# Reshaping a minibinder for a DUF1934 protein

The target was a DUF1934 domain-containing protein from Planococcaceae: MTEQAGIPIQLKIVSTFKHPGTKMTQEYHRATGTMHYRDEKRYLRFEEVTEEVTQTLVKFEGSGGFIRRRGVADMRLEFELGKQTKGHYKMHGHTMPLEVYTNRIIHSVGHDRIEYALFQDKQKMGDYTIDYYYTEGN

The starting design was a helical minibinder of 63 residues: MSDLSNEQLYRIVFSASMRPKGHEVLKKDLEDNGVSKEEVKRIMDKHPGDLSELVLFVREALK

The site spanned the target's strands and neighbouring loops. On the binder's first helix, Phe14 and Met18 sat in a largely hydrophobic patch formed by target Met75, Tyr89, Met96, Leu98, Leu118 and Met125. The binder's following loop reached target Thr50 and Arg69, its second helix lay along target Phe17, Thr25 and Glu27, and its fourth helix met target Met91, His92 and Asp121.

Every structure and outcome here was predicted, with no input from binding measurements. Each variant carried one or two swaps in the binder and was compared with the current lead, the best design up to that point.

## The helices facing the target

Val25Ala + Ser52Asp scored far below the starting design. Binder Val25 had rested against target Phe17 and Glu27, while Ser52 had touched target Met91 and hydrogen-bonded to target His92. The variant could not be placed reliably on the target. Lost hydrophobic cover or a new charge beside methionine might have been responsible, but the two could not be separated.

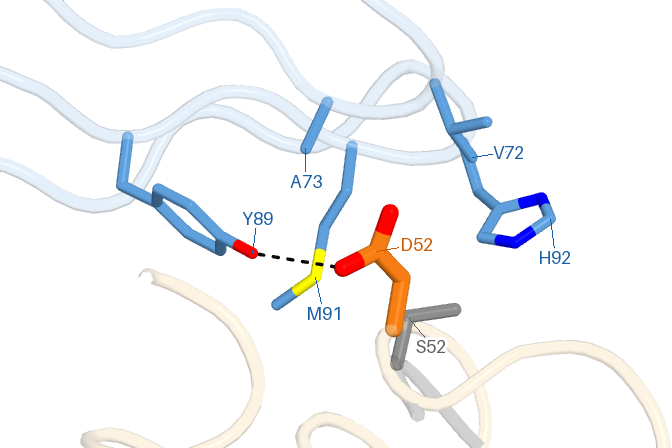
Ser52Asp, with the old side chain in gray, the new one in orange, and target Val72, Ala73, Tyr89, Met91 and His92 in blue. The close-ups each come from a single predicted structure, whose polar contacts are dashed; the text goes by what most predictions agree on, which may be fewer bonds.

With Gln8Tyr, predicted affinity decreased. The binder's glutamine had hydrogen-bonded to the backbone of target Gly21 and leaned on target Thr22. No dependable binding mode emerged for the variant, though a rigid aromatic ring would plausibly struggle to reproduce a flexible amide's bond to this loop.

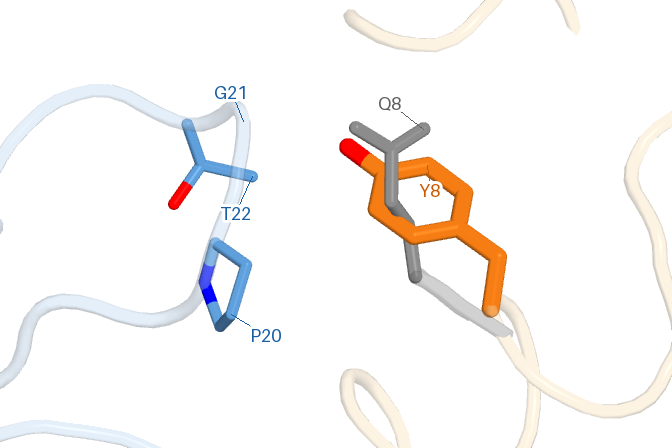
Gln8Tyr beside target Pro20, Gly21 and Thr22.

Met18Val scored below the starting design. Valine kept the backbone hydrogen bond to target Arg69 and the contacts with target Met75 and Tyr89, but no longer reached target Leu118. Nearby, binder Phe14 lost its packing against target Met96, as did binder Ser17 against target Tyr89. A short, branched side chain probably filled this patch less well than methionine.

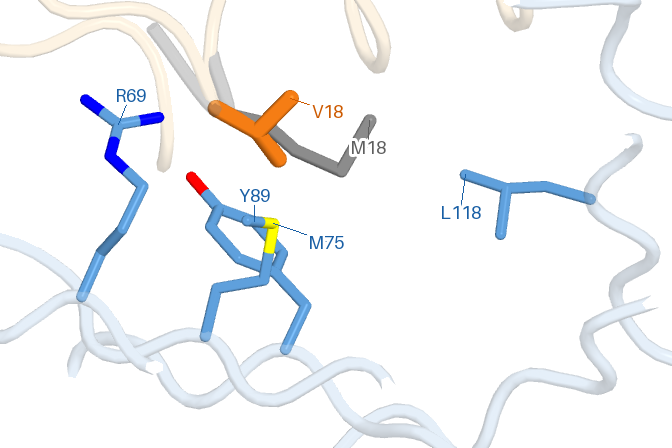
Met18Val among target Arg69, Met75, Tyr89 and Leu118.

## The loop after the first helix

Arg19Lys + Pro20Asn scored about level with the starting design and was not kept. Binder Arg19 had hydrogen-bonded to target Ser15 and touched target Phe17, close to the like charge of target Arg69. Lysine, still positive, lay against target Ser15 and Tyr128 and bonded through its backbone to target Arg69. Binder Asn20 traded proline's packing against target Glu48, Thr54 and Arg69 for side-chain hydrogen bonds to target Thr50 and Thr54. The contacts shifted without a net gain.

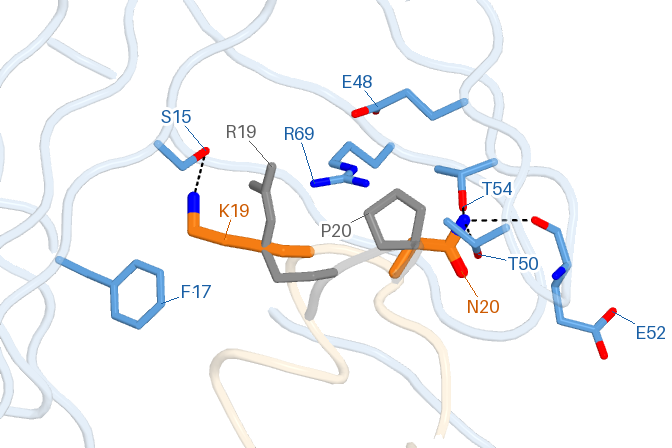
Arg19Lys + Pro20Asn with target Ser15, Phe17, Glu48, Thr50, Thr54 and Arg69.

Lys21Asn + Glu53Asp increased predicted affinity and became the current lead. Binder Lys21 had bonded to the backbone of target Tyr28 and touched target His29 and Thr50. Asparagine stayed against Thr50 and hydrogen-bonded to target Glu27 instead. On the fourth helix, binder Asp53 bonded to target His92, where glutamate had made no lasting contact. Either new bond might have helped, even as binder Met18 lost touch with target Met75.

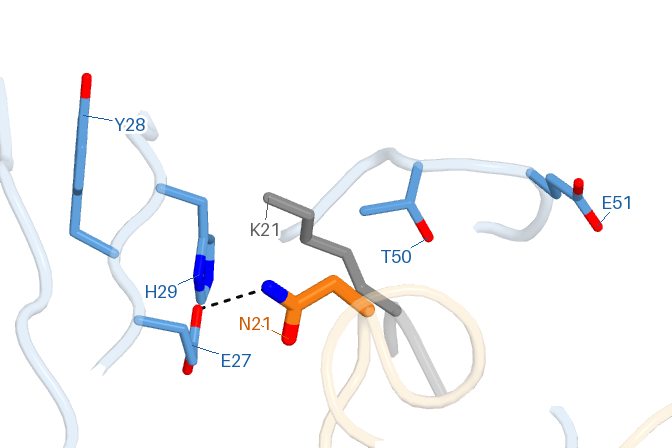
Lys21Asn near target Glu27, Tyr28, His29, Thr50 and Glu51.

## Around the target's Phe17, His19 and Glu27

Val25Pro + Asp32Glu scored below the new lead. Proline lost valine's contact with target Phe17 and only grazed target Glu27. Binder Glu32 touched target Thr25 without the hydrogen bond that aspartate had made, and binder Arg19 lost its bond to target Ser15. Proline can also distort a helix, but either swap could have caused the drop.

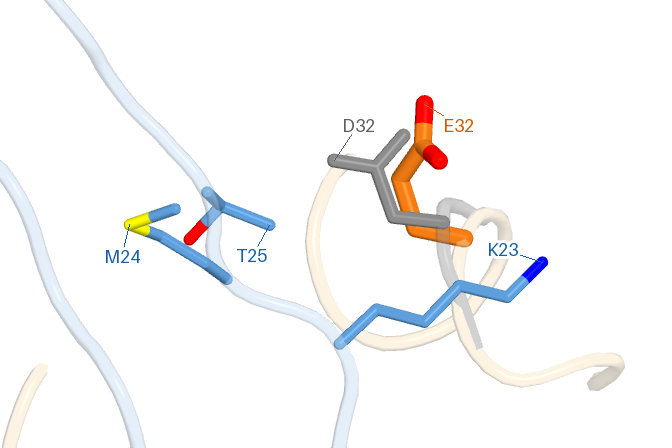
Asp32Glu alongside target Lys23, Met24 and Thr25.

For Gln8Phe + Met18Ile, predicted affinity decreased sharply. In the lead, binder Gln8 bonded to the backbone of target Gly21, and binder Met18 nestled among target Leu77, Tyr89, Leu98 and Leu118. The variant's placement was too uncertain to read. Both swaps echoed earlier ones that had hurt alone: an aromatic ring at position 8 and a side chain branched near the backbone at position 18.

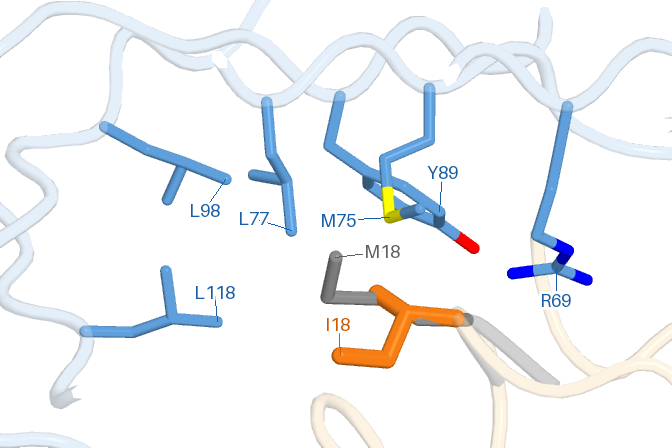
Met18Ile surrounded by target Arg69, Met75, Leu77, Tyr89, Leu98 and Leu118.

Ser15Asn scored far below the current lead. The binder's serine had sat against target Tyr128 and hydrogen-bonded to it. The variant yielded no trustworthy complex, so the contacts could not explain why this modest enlargement cost so much in this design.

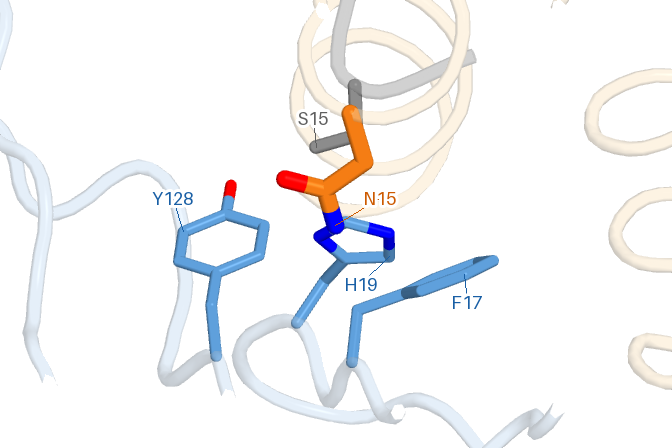
Ser15Asn, with the variant laid onto the earlier design's pose, near target Phe17, His19 and Tyr128.

Val25Ala + Asp53Phe brought a large decrease in predicted affinity. It trimmed the binder side chain that had covered target Phe17 and Glu27, and replaced the aspartate bonded to target His92 with a bulky ring. No clear binding mode remained. Both variants containing Ala25 had now fared very poorly, which cast suspicion on alanine, although neither tested it alone.

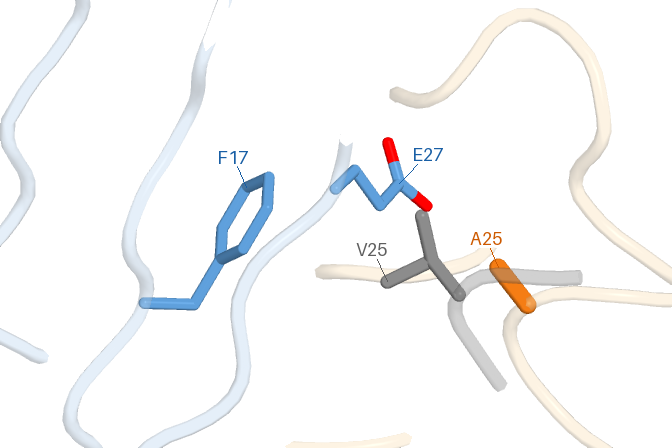
Val25Ala facing target Phe17 and Glu27.

Ile12Gln scored below the lead. The binder's isoleucine had packed against target His19, whereas glutamine only brushed that residue and target Thr22. Hydrogen bonds also disappeared from binder Gln8, Arg19 and Asp32 to target Gly21, Ser15 and Thr25, respectively. A nonpolar side chain against the histidine ring may have helped seat this whole edge.

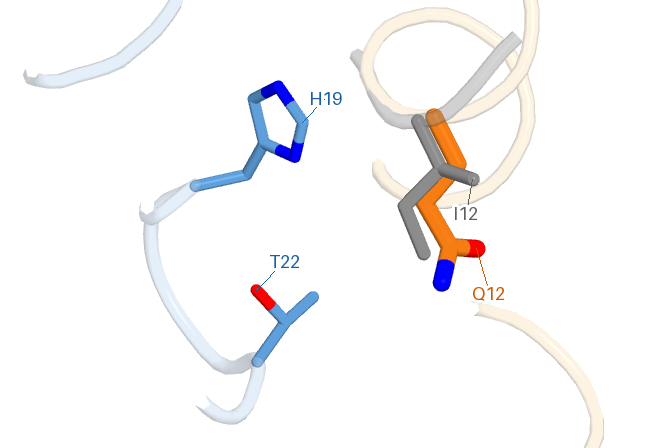
Ile12Gln next to target His19 and Thr22.

With Glu24Arg, predicted affinity increased, and the swap was carried forward. The binder's glutamate had had no consistent partner. Arginine lay against target Glu27, formed a salt bridge with it and hydrogen-bonded to the backbone of target Tyr28. Pairing opposite charges apparently outweighed the loss of hydrogen bonds from binder Asn21 to target Glu27 and from binder Ser52 to target His92.

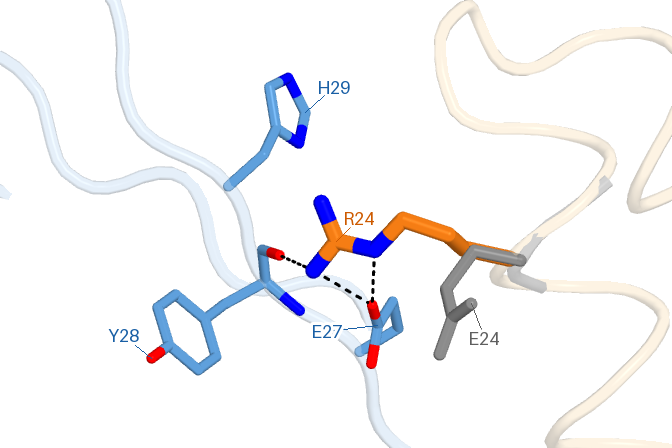
Glu24Arg with target Glu27, Tyr28 and His29.

Ser15Asn, now made in the lead containing Arg24, left predicted affinity about unchanged and was not kept. Asparagine touched target Phe17 and His19 in place of serine's contact with target Tyr128, and binder Asn21 and Asp50 gained bonds to target Glu27 and His92, respectively. The two backgrounds for this swap differed only at binder position 24, so Arg24 may have steadied the complex enough to accommodate it.

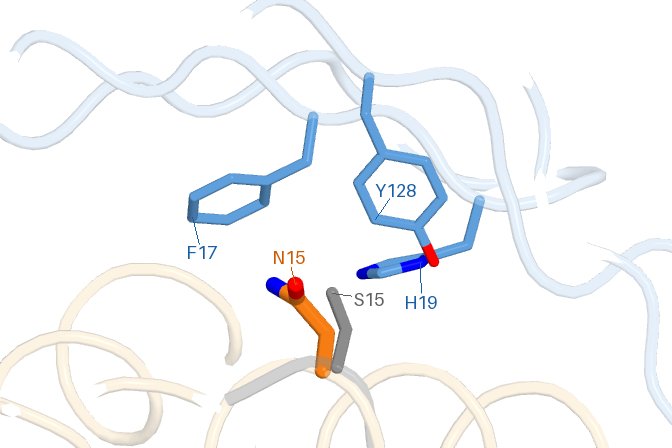
Ser15Asn among target Phe17, His19 and Tyr128.

Val25Ile scored on a par with the current lead, so valine stayed. Isoleucine met the same target residues, Phe17 and Glu27, while binder Asp50 picked up a bond to target His92. There seemed to be room for an extra carbon, but little reward for it.

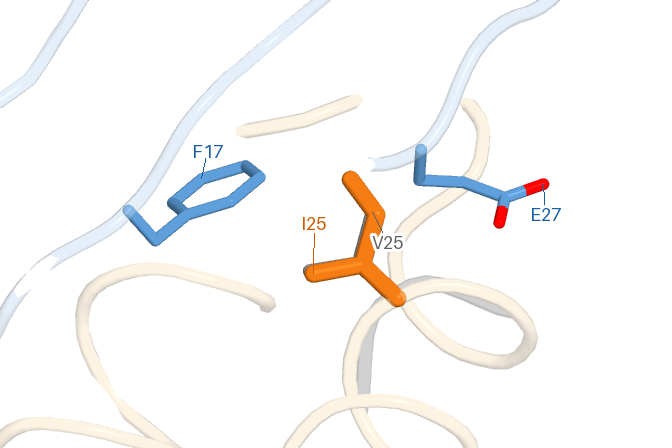
Val25Ile beside target Phe17 and Glu27.

## From the central loop to the interface edges

Arg19Gln scored above the current lead and replaced it. The binder's arginine had touched target Phe17 and bonded to target Tyr116, but held a positive charge near target Arg69. Glutamine kept the Phe17 contact and gave up both the bond and the charge, while binder Ser15 gained a hydrogen bond to target His19. Relief of repulsion was a likely reason, consistent with the lack of gain in the earlier lysine-containing variant.

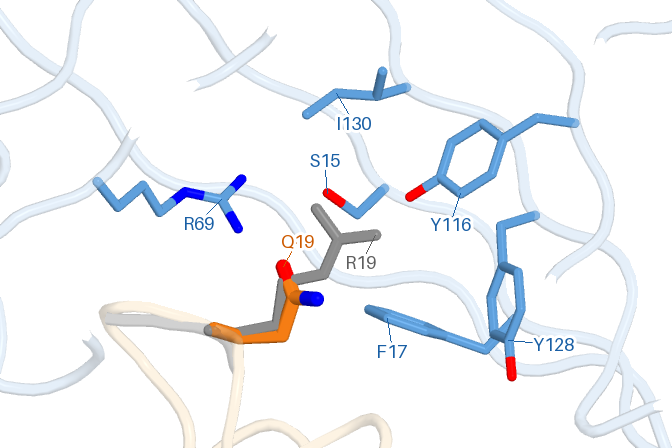
Arg19Gln with target Ser15, Phe17, Arg69, Tyr116, Tyr128 and Ile130.

Gln19Ser + Arg59Asn decreased predicted affinity by a wide margin. Serine lost target Phe17 and scarcely reached target Glu27. Binder Arg59 had lain against target Met96 and formed a salt bridge with target Asp121, and asparagine kept neither interaction. Contacts on the first helix shifted too: binder Gln8 left target Gly21 and Thr22, and binder Arg11 replaced Tyr10 in bonding to target Gln120. Either shortened side chain could have unsettled the fit.

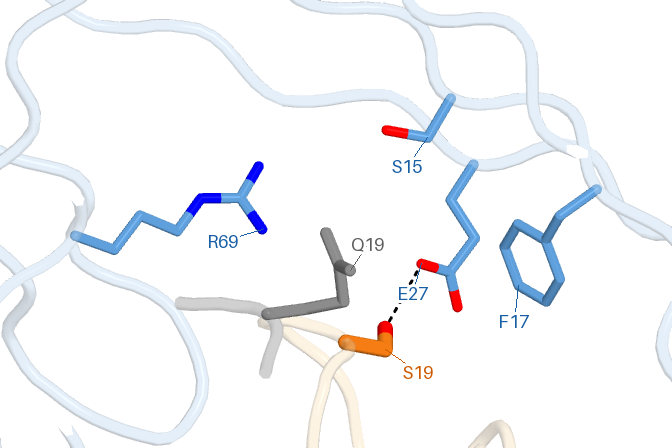
Gln19Ser near target Ser15, Phe17, Glu27 and Arg69.

Arg24Asp + Val55Ile scored below the lead. Aspartate put a negative charge next to target Glu27, where the salt bridge had been, while binder Ile55 kept valine's contact with target Met91. Binder Lys28 and Arg59 also lost their packing against target Glu27 and Met96, respectively. Charge reversal was a plausible cause, given the earlier gain from Glu24Arg, though a cost from isoleucine could not be excluded.

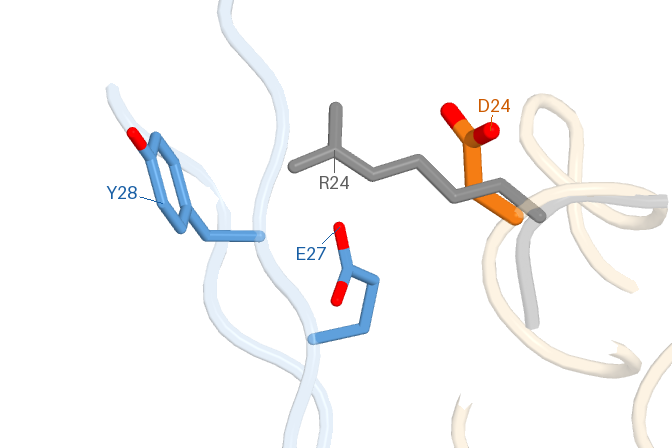
Arg24Asp next to target Glu27 and Tyr28.

With Gln8Arg, predicted affinity decreased. Arginine still touched target Gly21 but lost the hydrogen bond to its backbone and the contact with target Thr22. Binder Ser15 also switched its bond from target His19 to Tyr128. Together with the aromatic swaps, this suggested that glutamine's length and amide suited the loop particularly well.

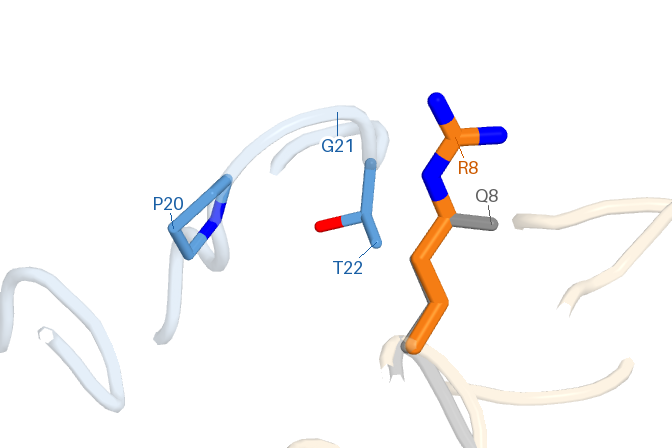
Gln8Arg beside target Pro20, Gly21 and Thr22.

Lys28Thr + Asp53Ser scored about the same as the lead and was not adopted. Threonine kept lysine's contacts with target Thr25 and Glu27, lost target Gln26 and added a hydrogen bond to target Glu27. Binder Asp53 had only skimmed target His92 in this lead, so serine's lack of a stable partner probably sacrificed little.

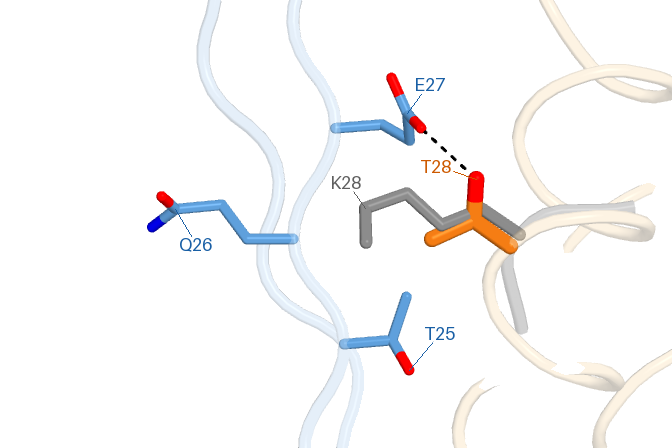
Lys28Thr along target Thr25, Gln26 and Glu27.

## The whole interface

The best design combined Arg19Gln + Lys21Asn + Glu24Arg + Glu53Asp. It scored far above the starting design, and its interface was predicted with confidence.

Its sequence was: MSDLSNEQLYRIVFSASMQPNGHRVLKKDLEDNGVSKEEVKRIMDKHPGDLSDLVLFVREALK

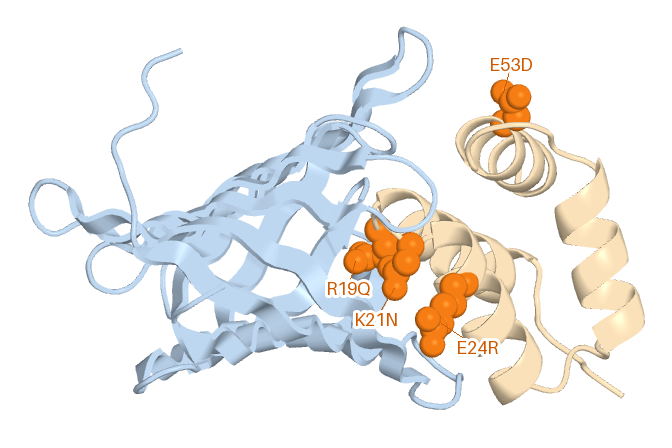
The final complex, with the target in pale blue, the binder in pale orange and the side chains that differ from the start as orange spheres.

The predictions favored a hydrophobic centre, with binder Phe14 and a long, unbranched Met18 against the patch around target Tyr89 and Leu98. On the binder's first helix they also favored glutamine at position 8, bonded to the backbone of target Gly21, and nonpolar isoleucine at 12, against target His19. Valine or isoleucine served at binder position 25, over target Phe17.

Around that centre, they favored charges suited to their neighbours: arginine at binder position 24 opposite target Glu27, and neutral glutamine at 19, long enough to reach target Phe17 without repelling target Arg69. Serine was the safer choice at binder position 15, where tolerance of asparagine depended on the background. Binder Asn21, Ser52, Asp53 and the salt-bridging Arg59 were only changed alongside other swaps, so their individual worth remained uncertain, and Asp53 appeared replaceable.

The changes to avoid, by these predictions, were aromatic or positively charged residues at binder position 8, side chains branched near the backbone at 18, a polar replacement at 12, and like charges beside target Glu27 or Arg69. On the weaker evidence of paired swaps, they also disfavored alanine or proline at 25 and short side chains at 19 and 59.